Designing an antibody against a DUF4789 domain-containing protein

The surface this antibody covered on its target, a DUF4789 domain-containing protein from Ditrysia, was a patch of strands and loops. Valine, proline, leucine and phenylalanine supplied nonpolar surface there, alongside positively charged arginine and lysine. Every structure and binding outcome described here came from computation, with nothing measured.

Target sequence: MANKQNRQPVYIPSICPENELLYPGDQADDWICDCRPGHLYHPTTDKCWPAYREGPCGSGQYIVLPDNSSVPVCVRNPCLVEGFVVWNGKCEVLGNSCGEKFPISLLSIDAVTLKVACVRLDEVESRFSLNVQSTCLAGSKRNIKSKC

Starting antibody variable domains: VH: EVQLVESGPALVKPTQTLTLTCSFSGFSLSTSDIVVSWIRQPPGKALEWLALINEVYDVLYITYSSSLKTRLTISKDTSKSQVVLTMTNMDPVDTATYYCARDNPDLPGTGRALALWGRGTLVTVSS VL: QPVLTQPPSASGTPGQRVTISCSGSSSNIGFTSVSWYQQVPGTAPKLLIYGNSNRPSGVPDRFSGSKSATSASLAISGLQSEDEADYYCAALIVPGDVYWVFGGGTKLTVL

Here is the predicted structure of the unmutated complex.
Amino acid sequence: MANKQNRQPVYIPSICPENELLYPGDQADDWICDCRPGHLYHPTTDKCWPAYREGPCGSGQYIVLPDNSSVPVCVRNPCLVEGFVVWNGKCEVLGNSCGEKFPISLLSIDAVTLKVACVRLDEVESRFSLNVQSTCLAGSKRNIKSKC
Amino acid sequence: EVQLVESGPALVKPTQTLTLTCSFSGFSLSTSDIVVSWIRQPPGKALEWLALINEVYDVLYITYSSSLKTRLTISKDTSKSQVVLTMTNMDPVDTATYYCARDNPDLPGTGRALALWGRGTLVTVSS
Amino acid sequence: QPVLTQPPSASGTPGQRVTISCSGSSSNIGFTSVSWYQQVPGTAPKLLIYGNSNRPSGVPDRFSGSKSATSASLAISGLQSEDEADYYCAALIVPGDVYWVFGGGTKLTVL
Repeated sequence: MANKQNRQPVYIPSICPENELLYPGDQADDWICDCRPGHLYHPTTDKCWPAYREGPCGSGQYIVLPDNSSVPVCVRNPCLVEGFVVWNGKCEVLGNSCGEKFPISLLSIDAVTLKVACVRLDEVESRFSLNVQSTCLAGSKRNIKSKC
Repeated sequence: EVQLVESGPALVKPTQTLTLTCSFSGFSLSTSDIVVSWIRQPPGKALEWLALINEVYDVLYITYSSSLKTRLTISKDTSKSQVVLTMTNMDPVDTATYYCARDNPDLPGTGRALALWGRGTLVTVSS
Repeated sequence: QPVLTQPPSASGTPGQRVTISCSGSSSNIGFTSVSWYQQVPGTAPKLLIYGNSNRPSGVPDRFSGSKSATSASLAISGLQSEDEADYYCAALIVPGDVYWVFGGGTKLTVL
């Protein structure tokens, strides 16, 4: 049974499609599927895709959430190579270590902004679930389908 | 269809600055999706990449050949669908055919390639 | 600077299969895909293969490509006299700045 004041997604095998997690809904027994942290709902494919990855896009492109938009788009990856992003003016691979040695941080996708950031490993999942639940985050399936 | 046409001088004297223009023609095109490289080929020799200009959301990402970086400048004229290469302090060893080439974003599948090439322009550097 | 190494020449007889190698390292072509270009003397290069093994529209299926961790190969089956040309491999290099590297080229002679 969901706790409305402290909702968290379910990180275990579930009935949700690939790249989606089960979140508490608005009612006590209400559960909804929505995109995993760092993922964007792409209406054309009716699927969630990881941000800054090729996903449904063509070669050398990746899916991103533009500023001032709730709907993701495919844009040319400035690095032109899948799995790389611009970080400090250079192309770096997502998942590379960054920042302080302890606790370890990875070049990843910020849960709130859905932009590339140096994110602590232990913060990735928990921060994202809270923001998706509380804000009807831009780029989420719930937001794009007007179900907020 | 998109066509690339290189233009510039056929003859340049040593120490002079070479300016080459790559013009796109043959259809209406948004200039916001352009990835262009310049490549040269000395007579009878291998292709050598010189510079790349990549535009994403009106931001330009530019890379130069490390050995020639101090002599090269690449720019885009957004109003004319043109890419310009400038190379300073020309020397007879720079005699080559100069090509512009464009990545074609419409290629299906994965991987990037120089899909569309101009026919090239021969630049001779001689006294 | 990364180097892509090709044999300077190759040859075959009409109808035969010829392969052209492109050798790199795990630190260059291991991160990216390889493309191949045909250059008939006096003309600009033409794309033959991209993404290691994909043929663009209009390239005959007798041209094929493959890649391992440190090398790539272009194969031409059913060799024809018009296949006599120079062949170049190339790769787009990361990490850091993004740039192209070409192999030294292979002159293919059809005997």

Residues are numbered sequentially along each chain. Initially, the heavy-chain loop CDR-H2 lay against target V75, R76 and P78, while CDR-H3 reached target S59, G60 and L80. The light-chain loop CDR-L3 covered target L80, V81, F84, K90 and C91. Each design was made from, and compared with, the best so far, called the baseline.

Design 1. Heavy-chain E55Y/G109L replaced a glutamate whose backbone hydrogen-bonded to target R76 and a glycine that grazed target S59. The pair was computed to be unfavorable and was dropped. No reliable binding arrangement emerged. The larger side chains may have crowded their loops, though neither could be blamed individually.

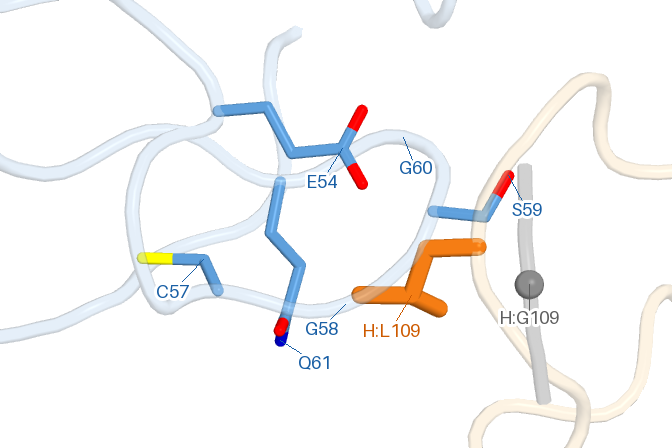
Heavy-chain G109L is shown near target E54, G58 and S59, with the old residue in gray, the new one in orange and the target's residues in blue. Here and below, any dashes link polar atoms that lie close in one sampled model; only those that persist from model to model count as bonds in the text.

Design 2. Heavy-chain L107E put an acid in CDR-H3 where leucine had made no consistent target contact. This was superior by the score and became the baseline. E107 formed a backbone-to-backbone hydrogen bond with target S59, and the heavy-chain G109 backbone bonded to target E54. Light-chain F31 and L92 gained contacts with target F84 and V81, respectively. Since the new bonds used the loop's backbone, glutamate probably helped by changing how the loop sat.

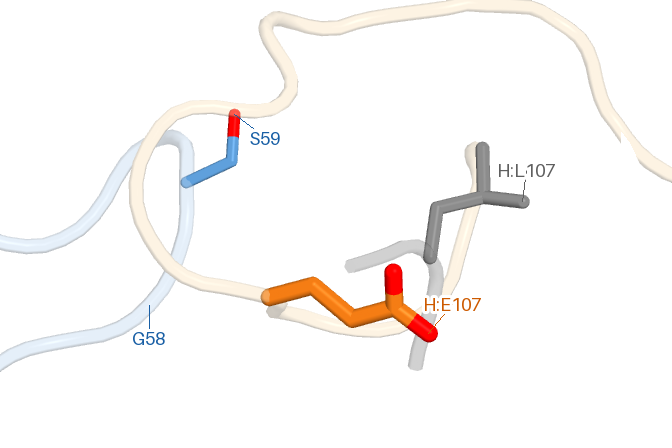
Heavy-chain L107E is shown beside target G58 and S59.

Design 3. Heavy-chain R112K changed a CDR-H3 arginine that hydrogen-bonded to the target S59 backbone, rested against target G60 and L80, and sat near the like charge of target R76. The mutation was computed to be strongly unfavorable, and the antibody could not be placed with confidence. Lysine kept the charge but lacked arginine's flat, branched tip, which this arrangement may have needed.

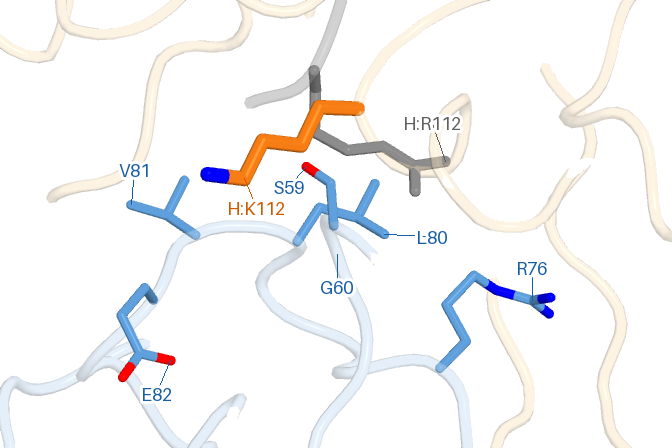
Target S59, G60, R76 and L80 surround heavy-chain R112K.

Design 4. Heavy-chain N54S shortened a CDR-H2 asparagine that hydrogen-bonded to target R76. By the score it was far inferior to the baseline. The prediction gave no dependable contacts, but serine may have been too short to reach the arginine.

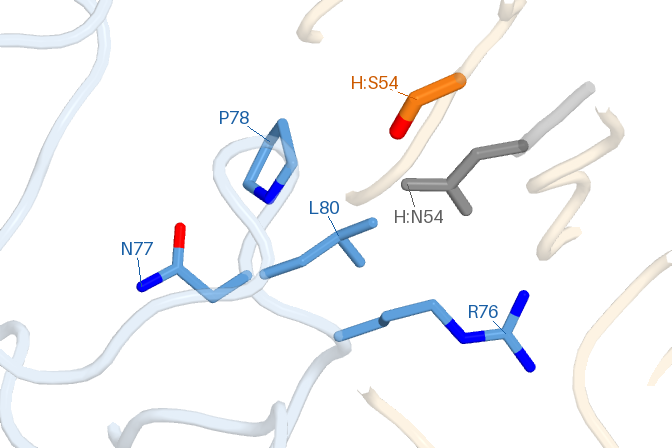
Heavy-chain N54S appears with target R76, N77, P78 and L80.

Design 5. Heavy-chain L52G/G111P replaced a leucine that brushed target L80 and a glycine whose backbone bonded to target S59. Together they were computed to be very unfavorable, leaving the complex poorly defined. Removing leucine might have left CDR-H2 unsupported, or proline might have constrained CDR-H3 into an unsuitable shape.

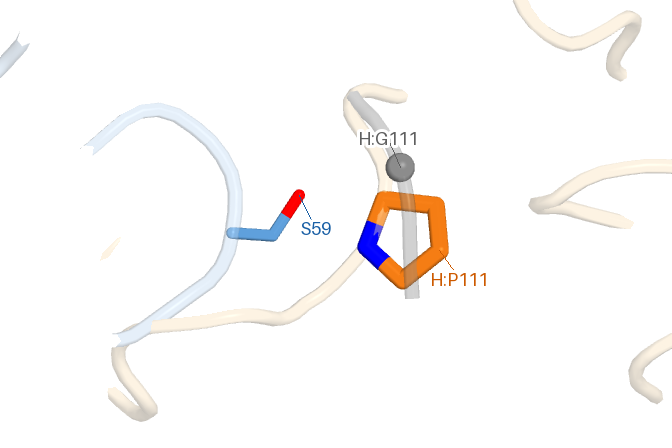
Heavy-chain G111P is drawn next to target S59.

Design 6. Heavy-chain R112H put histidine in place of the arginine touching target S59, G60 and L80. The result was much inferior by the score, with no trustworthy docking. Shorter and mostly neutral, histidine probably could not reproduce arginine's reach to the target backbone.

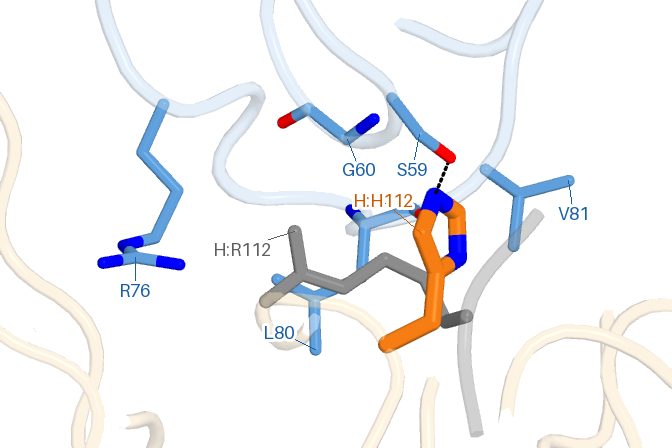
Heavy-chain R112H is shown among target S59, G60, R76 and L80.

Design 7. Light-chain D97I replaced the CDR-L3 aspartate that formed a salt bridge with target K90. It was computed to be highly unfavorable, and the binding geometry became uncertain. A likely reason was that isoleucine offered only hydrocarbon to a lysine that had had a charged partner.

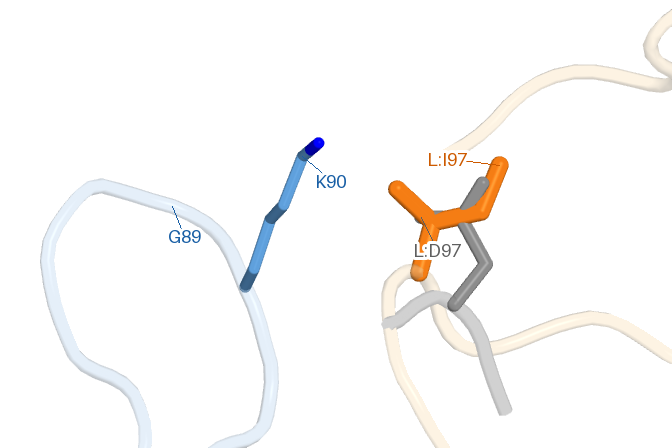
Light-chain D97I appears beside target G89 and K90.

Design 8. Heavy-chain G109A added a methyl group to the glycine whose backbone bonded to target E54. This design was inferior by a wide margin in the score and yielded no reliable complex. The loop may have needed glycine's small size or backbone freedom, which would also fit the leucine substitution in design 1.

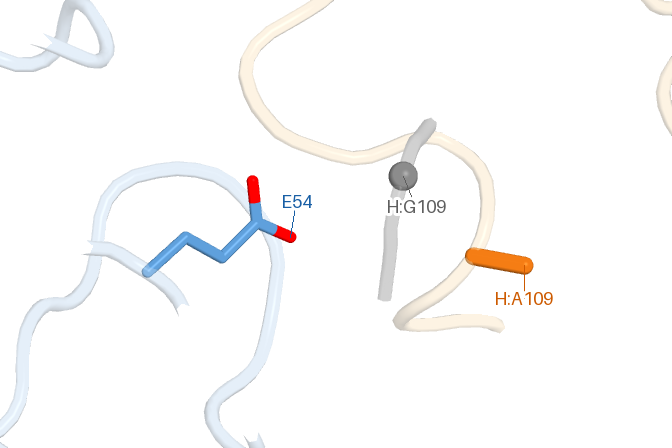
Heavy-chain G109A is drawn with target E54.

Design 9. Heavy-chain D33G/I34L/D106E came with light-chain V98N. In CDR-H1, the D33 backbone had bonded to target R76, which I34 only grazed. D106 had touched target G58 and hydrogen-bonded to target Q61, while V98 had rested on target C79 and L80. The set was computed to be strongly unfavorable, and its contacts could not be trusted. A polar asparagine against nonpolar surface was one plausible cost, but the mutations were not separated.

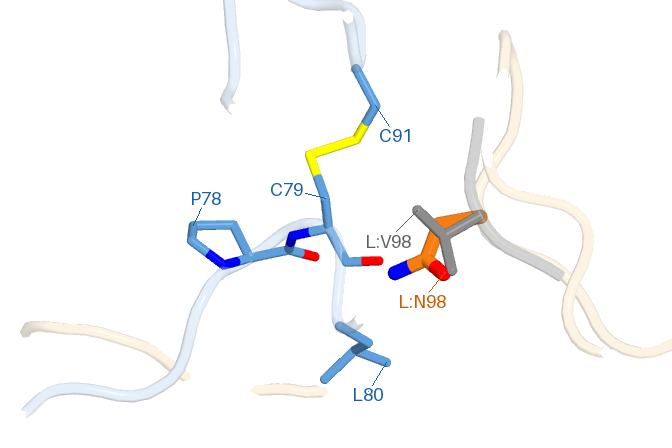
Light-chain V98N is shown with target P78, C79, L80 and C91.

Design 10. Light-chain G96W introduced tryptophan where glycine had made a backbone-to-backbone hydrogen bond with target C91. The mutation was computed to be favorable and joined heavy-chain L107E in the baseline. W96 lay against target F84 and V93, suggesting that covering this nonpolar patch outweighed the old bond. The antibody also shifted: heavy-chain V56 met target V75, heavy-chain Y57 met target P66, and heavy-chain D58 approached the like charge of target D67. Heavy-chain D33 and N54 lost their hydrogen bonds to target R76, and heavy-chain V35 left target L80.

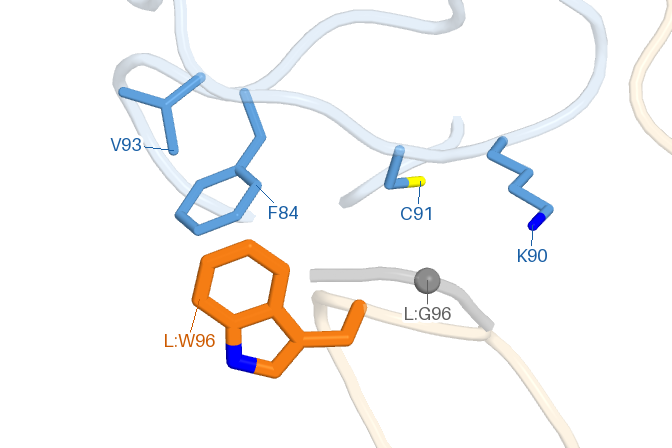
Light-chain G96W appears with target F84, K90, C91 and V93.

Design 11. Heavy-chain E55Q/Y57L/T110L was combined with light-chain N54K. Of the old residues, only Y57 had consistently touched the target, at P66, V73 and V75. The combination was superior by the score, and all four mutations were carried forward. L57 retained target P66 and V75, and L110 reached target L80, while Q55 and K54 made no lasting contact. Heavy-chain D33 regained its backbone bond to target R76, heavy-chain V35 lost contact with that arginine, and heavy-chain V56 gained target P78. Extra nonpolar packing may have helped, though no single mutation could be credited.

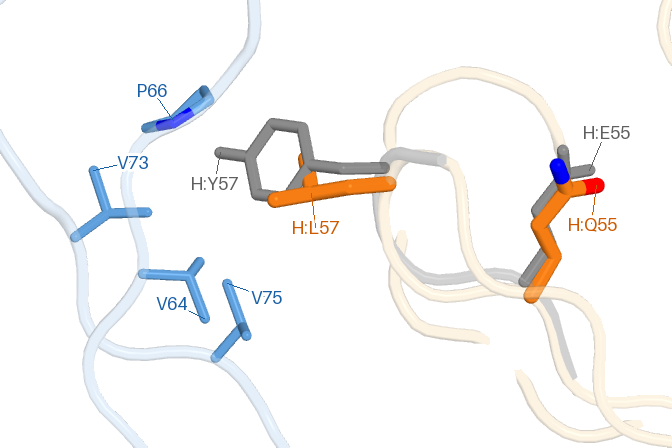
Heavy-chain E55Q/Y57L is shown with target V64, P66, V73 and V75.

Design 12. Heavy-chain R112E accompanied light-chain L92W/V94Y/P95W. R112 now lay against target R76. L92 had skimmed target L80, V94 had contacted target L80 and V81, and P95 had contacted target V81 and F84. The design was computed to be very unfavorable, with no credible placement on the target. Three bulky aromatics may have overfilled CDR-L3's space, whatever the charge reversal contributed.

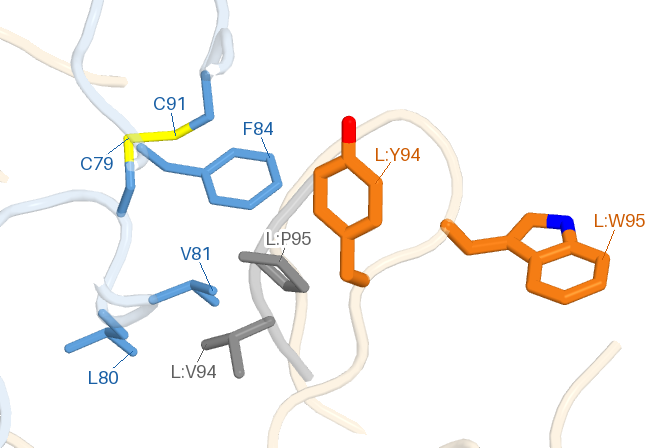
Light-chain V94Y/P95W is drawn near target L80, V81 and F84.

Design 13. Heavy-chain V56R replaced the valine nestled against target V75 and P78. The score rated it far inferior, and the interface was unresolved. A long, positive side chain probably suited neither this nonpolar spot nor nearby target R76.

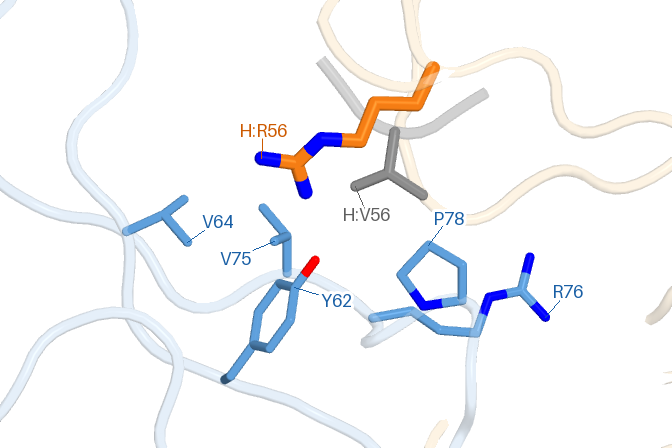
Heavy-chain V56R appears among target Y62, V75, R76 and P78.

Design 14. Heavy-chain R112I removed the positive charge lying against target R76. It was about level by the score, so the baseline kept arginine. I112 touched target R76 and L80, and heavy-chain V35 and V56 gained packing against target R76 as heavy-chain D33 lost it. Arginine no longer bonded to target S59 in this baseline, which may explain why it was replaceable here, whereas lysine and histidine had fared badly before the shift.

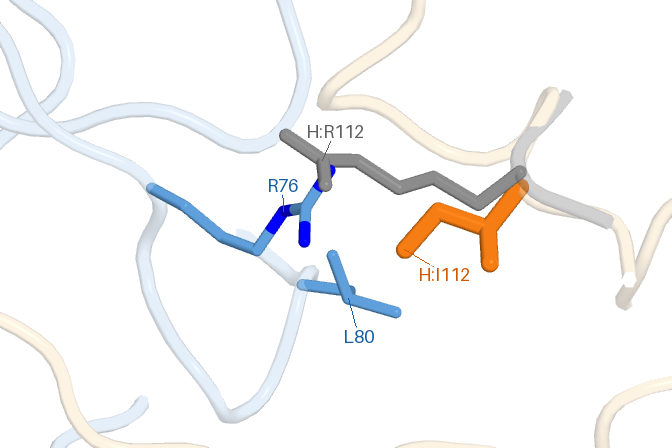
Heavy-chain R112I is shown beside target R76 and L80.

Design 15. Heavy-chain Y61T exchanged a tyrosine contacting target P78, V86, G89, K90 and C91 for threonine. This was computed to be severely unfavorable, and no dependable arrangement was found. Threonine kept a hydroxyl but presumably could not span the surface that the ring had covered.

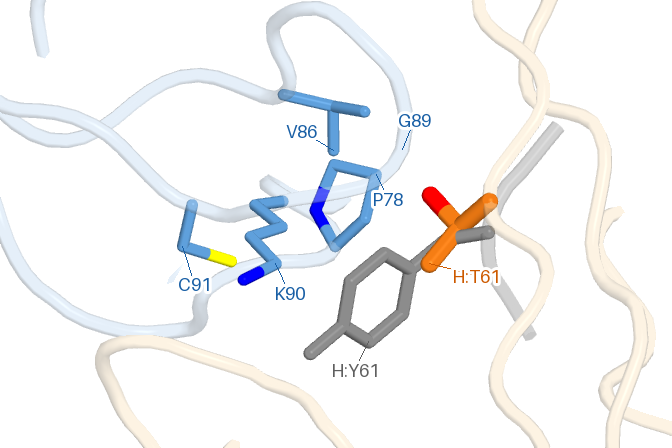
Target P78, V86, G89, K90 and C91 frame heavy-chain Y61T.

Design 16. Heavy-chain N54D/P105V changed an asparagine that by now only brushed target R76 and P78, and a proline with no regular target contact. Superior by the score, the pair entered the baseline. D54 formed a salt bridge with target R76 and rested against target P78, while V105 made no consistent contact. Heavy-chain V56 traded target P78 for R76, and heavy-chain D33 lost its backbone bond and packing with that arginine. Charge pairing was the likeliest explanation, although an effect of valine on loop shape could not be excluded.

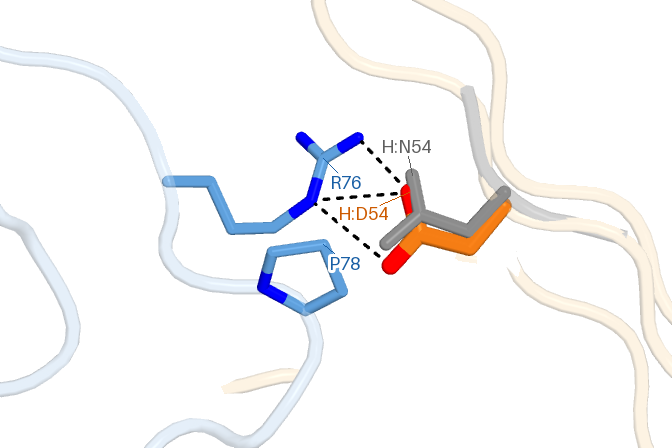
Heavy-chain N54D is drawn with target R76 and P78.

Design 16 was the best overall, far superior to the start by the score and with a confidently predicted interface. It carried heavy-chain N54D/E55Q/Y57L/P105V/L107E/T110L and light-chain N54K/G96W.

Final sequence: VH: EVQLVESGPALVKPTQTLTLTCSFSGFSLSTSDIVVSWIRQPPGKALEWLALIDQVLDVLYITYSSSLKTRLTISKDTSKSQVVLTMTNMDPVDTATYYCARDNVDEPGLGRALALWGRGTLVTVSS VL: QPVLTQPPSASGTPGQRVTISCSGSSSNIGFTSVSWYQQVPGTAPKLLIYGNSKRPSGVPDRFSGSKSATSASLAISGLQSEDEADYYCAALIVPWDVYWVFGGGTKLTVL

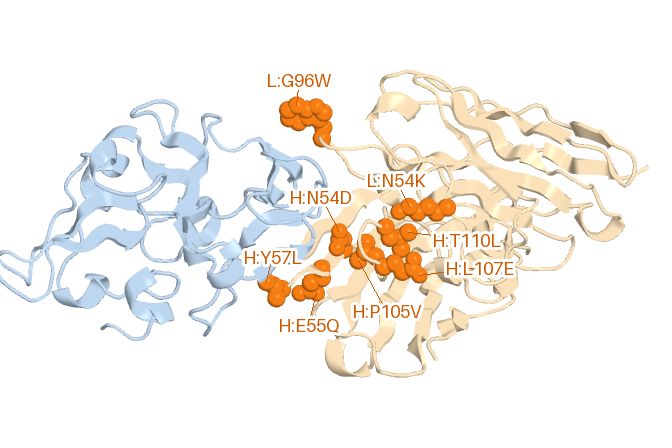
The whole final complex is shown with the target in pale blue, the antibody in pale orange and the side chains that differ from the start as orange spheres.

Against this target, the predictions favored fitted nonpolar packing, with acids facing the basic residues. Heavy-chain D33 and D54 finally formed salt bridges with target R76, and heavy-chain D58 with target K115. Aliphatic heavy-chain V56 and L57 covered the area around target V75 and P66, while the ring of heavy-chain Y61 stretched from target P78 to C91. Light-chain V94, P95 and V98 supplied compact nonpolar contacts across target C79, L80, V81 and F84, and a large aromatic suited light-chain position 96, over target F84 and V93. Glutamate was preferred to leucine at heavy-chain 107, perhaps for loop shape.

The predictions disfavored arginine at heavy-chain 56 and threonine at heavy-chain 61. Before the antibody shifted, they also disfavored enlarging heavy-chain G109, serine at heavy-chain 54, lysine or histidine at heavy-chain 112, and isoleucine in place of the acid at light-chain 97.